# Antibody recognition of a PhoP family transcriptional regulator from Nocardioides

Target (PhoP family transcriptional regulator, possibly one domain of it): MLKVQDVRLDPHERKVWRGDREIRLSRKEFDLLHALMARAGLVVTRAELMEDVWDTTFWTSSKTIDVHLGWLRRKLDDDPRKPRLITTLRGHGLRFETSAETT

Starting antibody, heavy chain (HC) and light chain (LC) variable domains, each numbered sequentially: VH: EVQLQQSGTVLARPGASVKMSCKASGYFSNGDKTHWVKQRPGQGLEWIGTIFPGEGVVSYNQKFKGKAKLTAVTSASTAYMEVSSLTNEDSAVYYCTRHWGDDEERIEYWGQGTSVTVSS VL: DVLMTQTPLSLPVSLGDQASISCRSSQSAMNVFGTERLEWYLQKPGQSPKLLIYKASNRFSGVPDRFSGSGSGTDFTLKISRVEAEDLGVYYCFQGRVPKTFGGGTKLEIK

Backbone model:
């Protein structure tokens, strides 16, 4: 069981909660969130995500990640303009924040 | 019972192309991936590439980019590989393999292989 | 590119012996999830490869407990505690991160 902020992720049951509410995710949405939470507070590069979640060294601007990130943020109620859970670090990657206060 | 059925033996001329198939019986999902593996006579195993039909993503070993083309028809539970510009070095058995599930639910299947012989 | 080095290339044994096969990867097999993407396969003559071990140490369904895998990062070992005739063939390690890579193989054969 991973816990970061009010998000809980169970890798064995493949279940995710935000607070008390269970969130239903697609397989790739779950794997993306899992990778970020496993490295919470650290930057996970887009290359690492494409390689370990999508099994590819070929990525055309990592557009696949951005689509899934958008869906994931919506399902988690994480505002992309003022994110409290997942931060995009332009040119570097993604980070699951260990606290809701970013800057 | 065969879970992955591959197409039959191919005898081909140099410079031709061959398209082989790998049909899954029982079930298929958009999250499942199919790997392709080459084995020349008396040689080891070599990963060619992987296709994710539900994601529309194909991952190639760089050695096989432009040589192999992976496709799939999800409704038919069938993956395909086309090998082009055939030479003697393409004479091999080509396997498809698929697995899904994690931990105790891991399922692993290999096709029987498709033998390709390129005659001079 | 990832280099996978298996040793030995050929391993002659008597039935009942213990066998040990080494696999070294030029890059870590551990993915961002903390999973060792290292597998072991056995291929008998004229057959497709069969999965023995996944995640470095997990025995696949139906694999006898005389097979065990160990190691992490870049160094991995497959052990067979008591070799039986059905264990003969070529063993491959496989690194499942991209680019996915097989080792060169180890032929287990009767002395």
């Amino acid at each position: 069981m991973l816990k970061v902020q009010d998000v809980r992720l169970d890798p064995h049951e493949r279940k995710v909660w935000r607070g008390d509410r269970e969130i239903r995710l697609s397989r790739k949405e779950f794997d993306l969130l899992h990778a970020l939470m496993a490295r919470a507070g650290l930057v996970v590069t887009r290359a690492e995500l494409m390689e370990d979640v999508w099994d590819t060294t070929f990525w055309t601007s990592s557009k696949t990640i951005d689509v899934h990130l958008g869906w994931l943020r919506r399902k988690l109620d994480d505002d992309p303009r003022k994110p409290r859970l997942i931060t995009t670090l332009r040119g570097h990657g993604l980070r699951f924040e260990t606290s809701a206060e970013t800057t | 019972e065969v879970q992955l059925q591959q197409s039959g033996t191919v005898l081909a001329r140099p410079g031709a192309s061959v398209k082989m198939s790998c049909k899954a019986s029982g079930y298929f999902s958009n999250g499942d991936k199919t790997h392709w593996v080459k084995q020349r006579p008396g040689q080891g195993l070599e990963w060619i590439g992987t296709i994710f039909p539900g994601e529309g993503v194909v991952s190639y070993n760089q050695k096989f980019k432009g040589k192999a083309k992976l496709t799939a028809v999800t409704s038919a539970s069938t993956a395909y590989m086309e090998v082009s510009s055939l030479t003697n070095e393409d004479s091999a058995v080509y396997y498809c393999t698929r697995h899904w599930g994690d931990d105790e639910e891991r399922i692993e299947y290999w096709g029987q292989g498709t033998s390709v012989t390129v005659s001079s | 590119d990832v280099l996978m080095t298996q040793t030995p290339l050929s391993l002659p044994v008597s039935l009942g012996d213990q066998a040990s096969i080494s696999c070294r990867s030029s890059q870590s097999a551990m993915n961002v999830f903390g999973t060792e993407r290292l597998e072991w396969y056995l291929q008998k003559p004229g057959q497709s490869p069969k999965l023995l071990i996944y995640k470095a140490s997990n025995r696949f369904s139906g694999v006898p407990d005389r097979f065990s895998g160990s190691g992490s990062g870049t160094d991995f070992t497959l052990k067979i505690s008591r070799v039986e005739a059905e264990d003969l063939g070529v063993y491959y390690c496989f690194q499942g991160r991209v680019p996915k890579t097989f080792g060169g193989g180890t032929k287990l054969e009767i002395k």

All structures and binding outcomes here are computed from models of the target and antibody together; none is measured.

## The light-chain loops at target Asp52 and Asp55

The first candidate carries the mutation LC Asn31Asp in CDR-L1. In the starting antibody, which serves as the parent, Asn31 lies against target Asp52. The candidate is a better predicted binder and becomes the parent. Asp31 keeps the contact with target Asp52, while neighboring LC Arg37 now rests on that residue and its side chain hydrogen-bonds to the Asp52 backbone. An acid beside target Asp52 is not favorable by charge alone, so the benefit may come through the better-placed arginine.

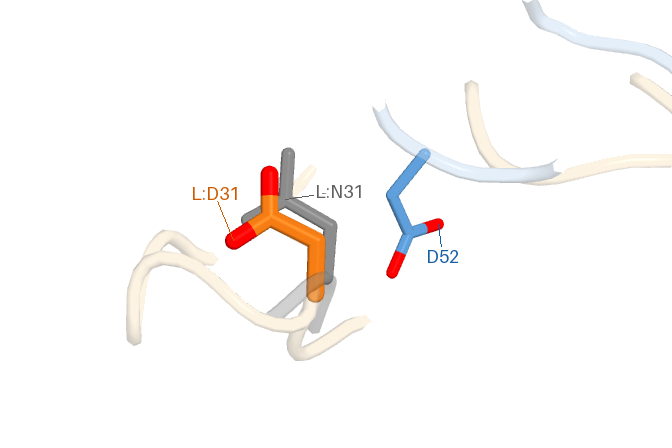
LC Asn31Asp beside target Asp52, with the old side chain in gray, the new one in orange and the target residue in blue. In every panel, a dashed line is a polar contact in that particular model; the text follows the consensus of the predictions, so the two can differ.

The next mutation is LC Val98Asp, in CDR-L3. Val98 in the parent touches target Asp55, Thr56 and Thr57. The change is predicted to weaken binding greatly, and the parent stands. The model gives no trustworthy placement for Asp98, so its contacts cannot be read. A likely reason is repulsion between the new negative charge and target Asp55.

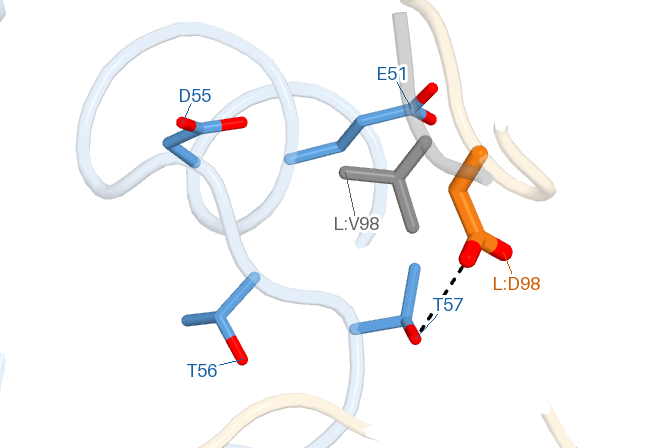
LC Val98Asp near target Glu51, Asp55, Thr56 and Thr57.

Also in CDR-L3, LC Lys100Tyr replaces a lysine that contacts target Asp55 and forms a salt bridge with it. Predicted affinity is about the same, and the parent is kept. Tyr100 hydrogen-bonds to target Asp55, which may partly make up for the lost charge pair. Elsewhere, HC Phe52 loses its contacts with target Lys28 and Trp54, and LC Phe33 loses target Val53.

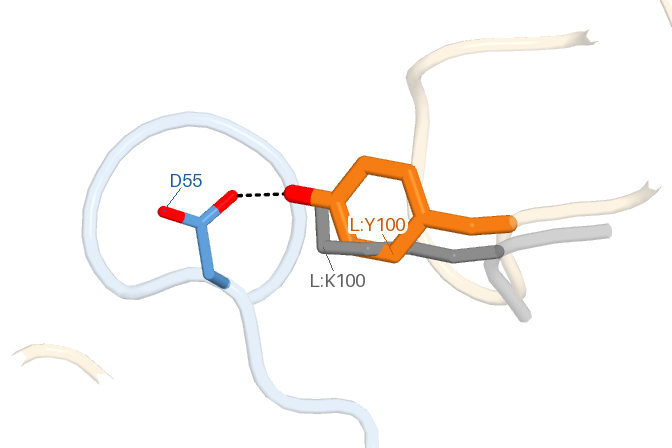
LC Lys100Tyr at target Asp55.

Back in CDR-L1, the mutation LC Val32Asn alters a residue whose side chain rests on target Asp52 and whose backbone hydrogen-bonds to the same residue. The candidate is far inferior by the score and is not carried forward. Its pose is too uncertain to show what Asn32 touches. Asparagine is close to valine in size, so the penalty probably reflects a polar group replacing a nonpolar one.

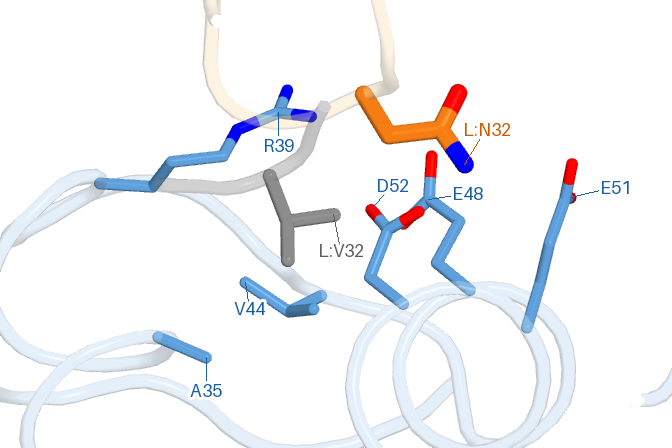
LC Val32Asn among target Ala35, Arg39, Val44, Glu48, Glu51 and Asp52.

## CDR-H2 and the aromatic residue of CDR-L1

Two mutations arrive together: HC Phe52Leu in CDR-H2 and HC Asp102Gly in CDR-H3. Phe52 covers target Lys28, Trp54 and Asp55, whereas Asp102 has only marginal contact with target Pro11 and His12. The pair is predicted to strengthen binding, and it becomes the parent. Leu52 now touches only target Trp54, and Gly102 has no lasting contact. Fewer contacts do not explain a gain, and the two changes cannot be separated.

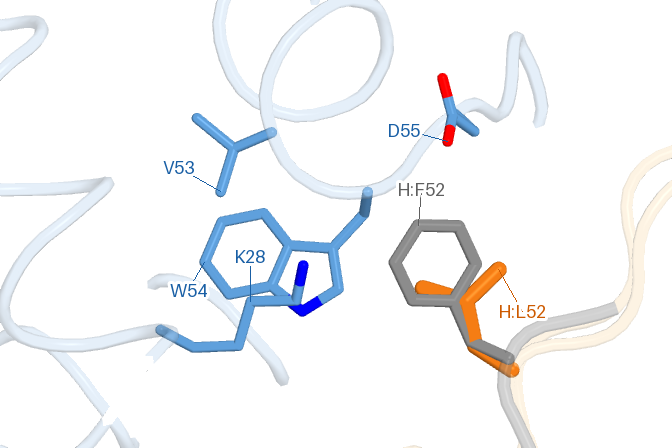
HC Phe52Leu near target Lys28, Val53, Trp54 and Asp55.

A triple candidate combines HC Ser59Asp in CDR-H2, LC Phe33Tyr in CDR-L1 and LC Arg97Tyr in CDR-L3. In the parent, the Ser59 side chain hydrogen-bonds to the backbone of target Asp55 and the residue touches target Thr56. Phe33 lies across target Asp31, His34, Ala35, Asp52 and Val53, and Arg97 forms a salt bridge with target Asp52. The combination is expected to hurt binding severely, so the parent is unchanged. No dependable contacts emerge for the three new residues. Adding an acid near target Asp55 and removing a positive partner of target Asp52 are both unfavorable by charge, but the share of each mutation is unknown.

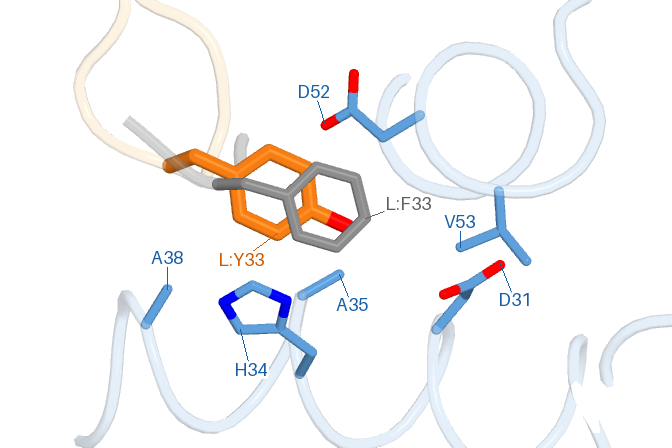
LC Phe33Tyr near target Asp31, His34, Ala35, Ala38, Asp52 and Val53.

LC Phe33Pro tests the same aromatic position alone, where the parent's Phe33 makes the five contacts just described. Predicted affinity is much lower, and the mutation is dropped. Pro33 reaches only target His34 and Ala35, and adjacent LC Val32 loses its contact with target Asp52. The smaller, non-aromatic side chain probably covers too little of the surface.

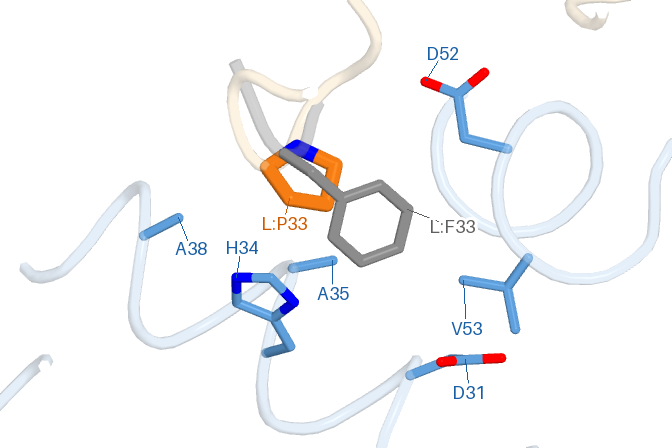
LC Phe33Pro near target Asp31, His34, Ala35, Ala38, Asp52 and Val53.

Another triple joins HC Ser29Phe in CDR-H1 with LC Asp31Asn and LC Val98Leu. Ser29 has no steady target contact in the parent, Asp31 rests on target Asp52, and Val98 touches target Asp55 and Thr57. The score is essentially level, and the parent remains in place. Phe29 still finds no partner and Asn31 stays on target Asp52, while Leu98 spreads over target Glu51, Asp55, Thr56 and Thr57. The HC Gly31 backbone gains a hydrogen bond to target Arg27, but LC Arg37 loses its contacts with target Asp52 and its salt bridge with target Asp55. These gains and losses may offset each other.

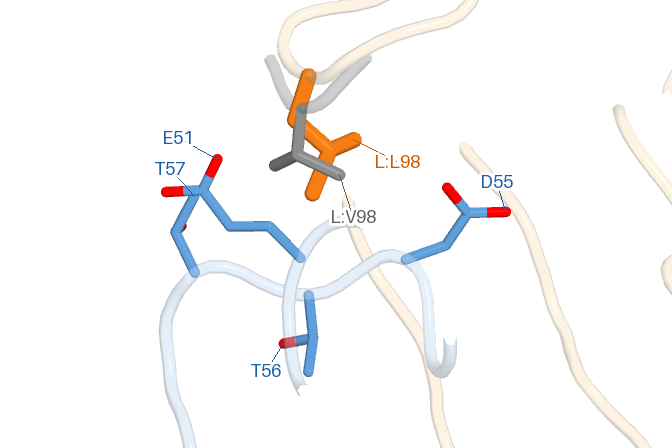
LC Val98Leu near target Glu51, Asp55, Thr56 and Thr57.

The following candidate has HC Glu55Ile and HC Ser59Arg in CDR-H2 plus HC Asp103Tyr in CDR-H3. Glu55 contacts target Lys28 and Trp54, Ser59 hydrogen-bonds through its side chain to the target Asp55 backbone and touches target Thr56, and Asp103 meets target Pro11. Together the mutations make a far poorer predicted binder, which is set aside. The interface cannot be modeled reliably. Losing the negative charge near target Lys28 may contribute, though nothing here isolates it.

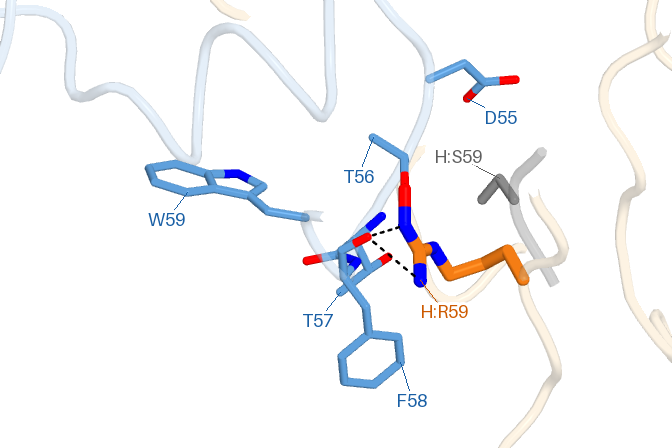
HC Ser59Arg near target Asp55, Thr56, Thr57, Phe58 and Trp59.

## CDR-L3, CDR-L1 and the heavy-chain loops beside them

LC Val98Leu now appears by itself. The parent's Val98 touches target Asp55 and Thr57. This candidate is superior by the score and becomes the parent. Leu98 contacts target Glu51, Asp55, Thr56 and Thr57, although HC Ser59 gives up its contact with target Thr56. The larger nonpolar side chain probably fills this site more completely.

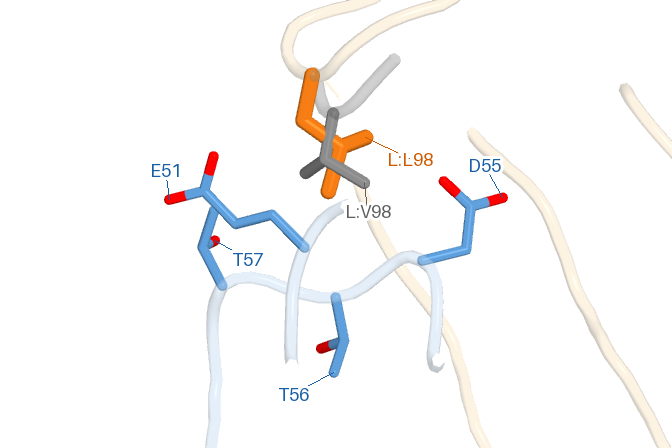
LC Val98Leu, as a single mutation, near target Glu51, Asp55, Thr56 and Thr57.

In CDR-H3, HC Gly101Asn changes a residue without a steady target contact. Binding is predicted to stay about the same, so the parent is retained. Asn101 finds no lasting contact either, which fits the flat result.

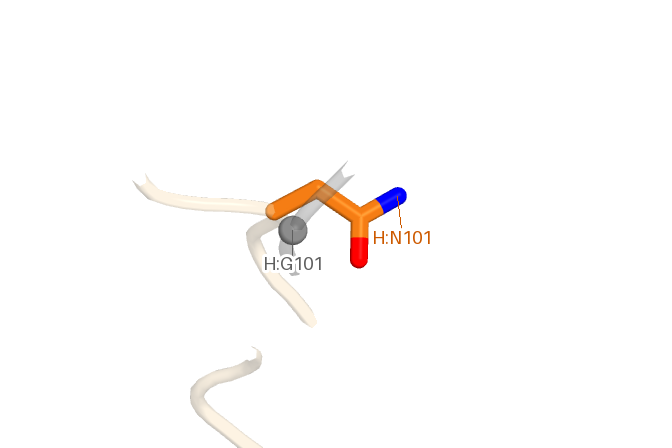
HC Gly101Asn, with no target residue close enough to be drawn.

HC Gly31Ile in CDR-H1 is paired with LC Asp31Glu in CDR-L1. Gly31 only grazes target Arg27, while Asp31 rests against target Asp52. The pair is predicted to weaken binding sharply, and the parent holds. Ile31 has no steady contact and Glu31 hardly meets target Asp52. New contacts do form, from HC Ser59 to target Thr56 by hydrogen bond and from HC Glu104 to target His12. The longer acid may suit the Asp52 site less well, but the isoleucine could equally be responsible.

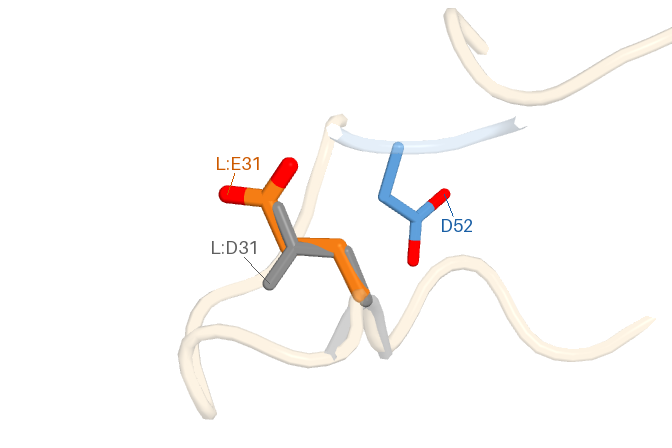
LC Asp31Glu beside target Asp52.

LC Val32Tyr places a large aromatic residue in CDR-L1. The parent's Val32 sits against target Ala35, Glu48 and Asp52, and its backbone hydrogen-bonds to Asp52. Predicted affinity is far lower, and the valine stays. The placement of Tyr32 is too unsure for its contacts to be described. Tyrosine's bulk is the likely problem at a site occupied by a compact side chain.

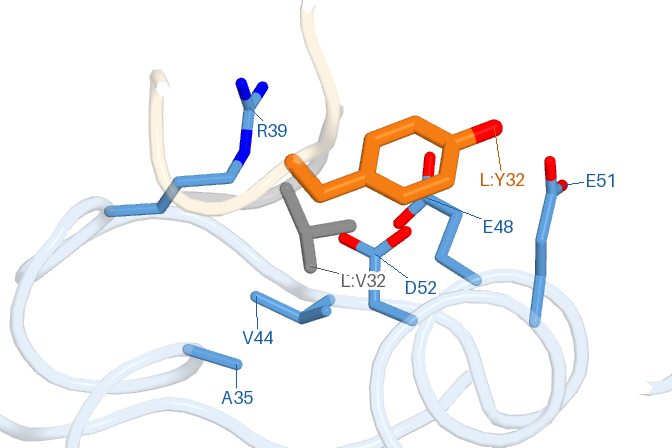
LC Val32Tyr near target Ala35, Arg39, Val44, Glu48, Glu51 and Asp52.

Three basic residues change at once in HC Lys33Tyr, LC Arg37Tyr and LC Lys100His. Lys33, in CDR-H1, contacts target Asp55 and forms a salt bridge with it. The Arg37 side chain hydrogen-bonds to the target Asp52 backbone and rests on that residue, and Lys100 forms another salt bridge with target Asp55. The set is expected to hurt binding badly and is not adopted. No reliable new contacts can be assigned. Loss of positive charge facing two target acids is a plausible shared cause, without showing which residue matters most.

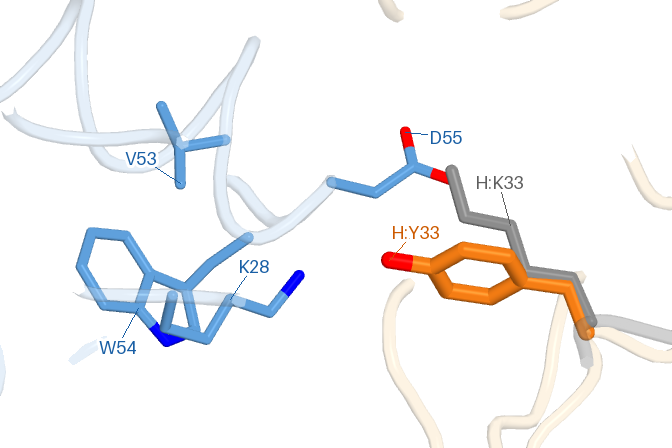
HC Lys33Tyr, laid onto the earlier design's pose, near target Lys28, Val53, Trp54 and Asp55.

## CDR-H3 and its neighbors

A CDR-H3 candidate combines HC His99Gly, HC Gly101Asn and HC Glu104Gly. In the parent, His99 and Gly101 have no steady contacts, and Glu104 only skirts target Arg14. The combination is predicted to strengthen binding by a large margin and becomes the parent. Asn101 now touches target Arg27, hydrogen-bonds to it through its backbone, and forms a hydrogen bond with target Lys28. HC Trp100 reaches target Arg14 and HC Asp103 reaches target His34, while LC Val32 loses target Glu48. The two glycines make no steady contacts, but their small size may let the loop settle differently; Gly101Asn alone had little effect in an earlier parent.

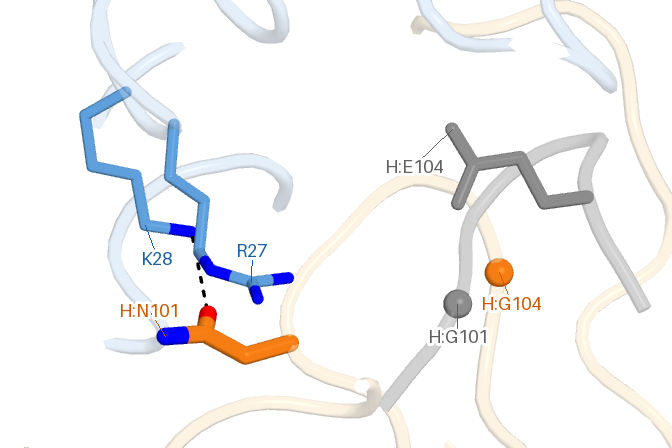
HC Gly101Asn and HC Glu104Gly near target Arg27 and Lys28, with the old binder laid onto the new pose.

HC Ser59Leu returns to CDR-H2, where the Ser59 side chain hydrogen-bonds to the backbone of target Asp55. The mutation produces a far poorer predicted binder, and the parent is kept. Leu59 touches target Thr56 but cannot make the serine's side-chain hydrogen bond, a likely source of the loss. Contacts also disappear between HC Glu55 and target Lys28, HC Val57 and target Thr56, and the HC Asn101 backbone and target Arg27. Small gains by LC Val32, Phe33 and Leu98 do not compensate in the prediction.

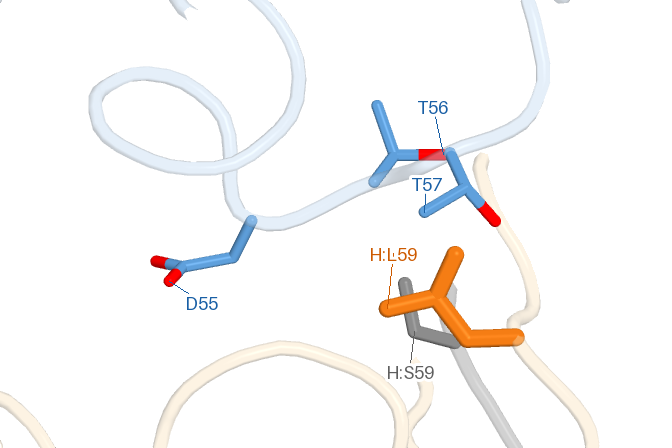
HC Ser59Leu near target Asp55, Thr56 and Thr57.

HC Asp103Asn keeps nearly the same side-chain size in CDR-H3 but removes the charge. Asp103 lies against target His34. The candidate is inferior by the score, plainly though not drastically, and does not replace the parent. Asn103 still meets target His34, and LC Val32 and Phe33 even gain contacts with target Glu48 and Asp52. The contact pattern therefore does not explain the result; the lost negative charge may.

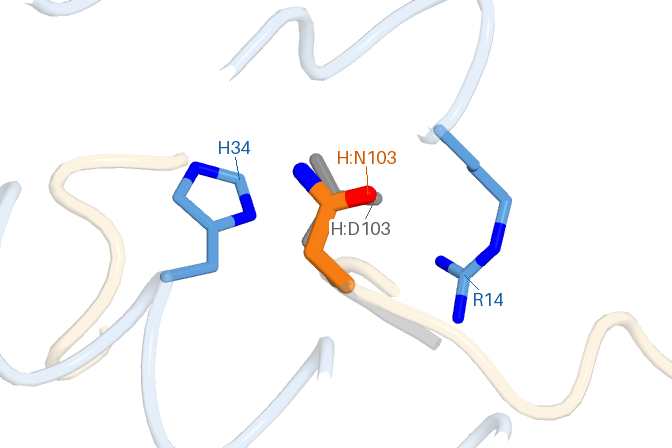
HC Asp103Asn near target Arg14 and His34.

HC Gly102Leu and LC Leu98Thr are tried together. Gly102 makes only slight contact with target Arg14 and Asp31, while Leu98 covers target Asp55 and Thr56. The pair is predicted to weaken binding greatly, so the parent remains. Leu102 contacts target Arg14, but HC Trp100 loses that residue and HC Asn101 loses target Arg27. Thr98 touches target Asp55, Thr56 and Thr57, and HC Asp32 gains a salt bridge with target Arg27. Bulk at position 102 may disturb the loop, but the effect of Thr98 is not separated from it.

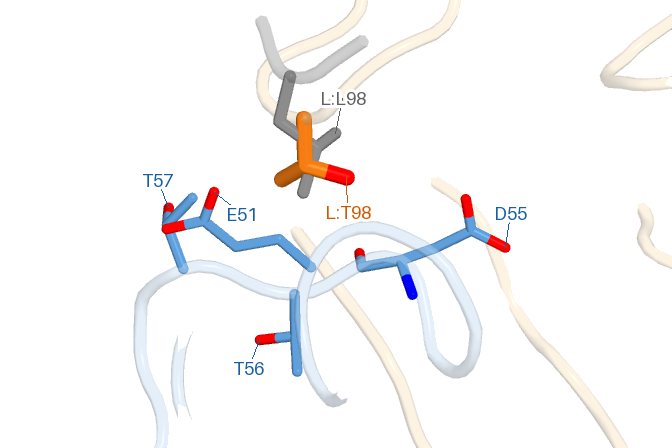
LC Leu98Thr near target Glu51, Asp55, Thr56 and Thr57.

## The overall best design

The best design by prediction is the candidate with HC His99Gly, Gly101Asn and Glu104Gly, which also retains HC Phe52Leu, HC Asp102Gly, LC Asn31Asp and LC Val98Leu. Its predicted affinity is far higher than that of the starting antibody.

Final antibody, HC and LC: VH: EVQLQQSGTVLARPGASVKMSCKASGYFSNGDKTHWVKQRPGQGLEWIGTILPGEGVVSYNQKFKGKAKLTAVTSASTAYMEVSSLTNEDSAVYYCTRGWNGDGERIEYWGQGTSVTVSS VL: DVLMTQTPLSLPVSLGDQASISCRSSQSAMDVFGTERLEWYLQKPGQSPKLLIYKASNRFSGVPDRFSGSGSGTDFTLKISRVEAEDLGVYYCFQGRLPKTFGGGTKLEIK

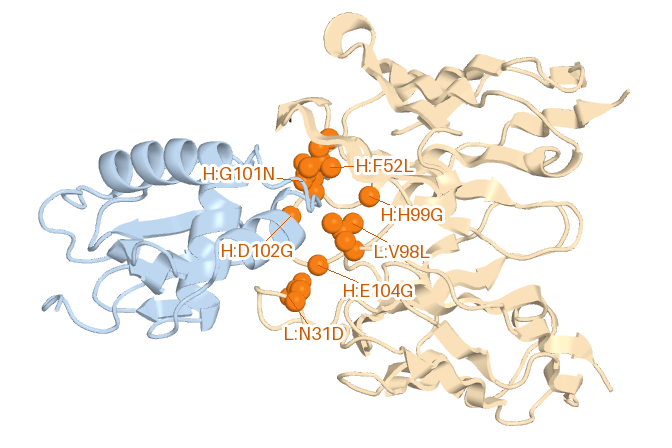
The whole final complex, with the target in pale blue, the binder in pale orange and the side chains that differ from the start as orange spheres.

## What this target wants from a binder

The predictions favor positive side chains facing target Asp52 and Asp55. HC Lys33 and LC Arg37, Arg97 and Lys100 fill this role, and replacing several at once is costly. Lys100 is not indispensable by itself, since tyrosine scores about level there.

Between these charges, the light chain needs well-fitted nonpolar groups. LC Val32 is best left compact and nonpolar, as both asparagine and tyrosine fare far worse. LC Phe33 offers broad aromatic cover that proline cannot replace; tyrosine remains unresolved because it was tried only in a group. At LC 98, leucine improves on valine, while aspartate is strongly disfavored. LC Asp31 improves on asparagine in the starting antibody, apparently with help from Arg37.

On the heavy chain, a small polar residue suits position 59, next to the target Asp55 backbone: leucine alone is very unfavorable, and aspartate and arginine appear only in losing groups. In CDR-H3, the predictions favor Asn101 together with Gly99 and Gly104, and an acid at position 103. Leu52 and Gly102 are supported only as a pair.

The main things to avoid are added negative charge near target Asp55, bulk or polarity at LC 32, and loss of the side-chain hydrogen bond at HC 59.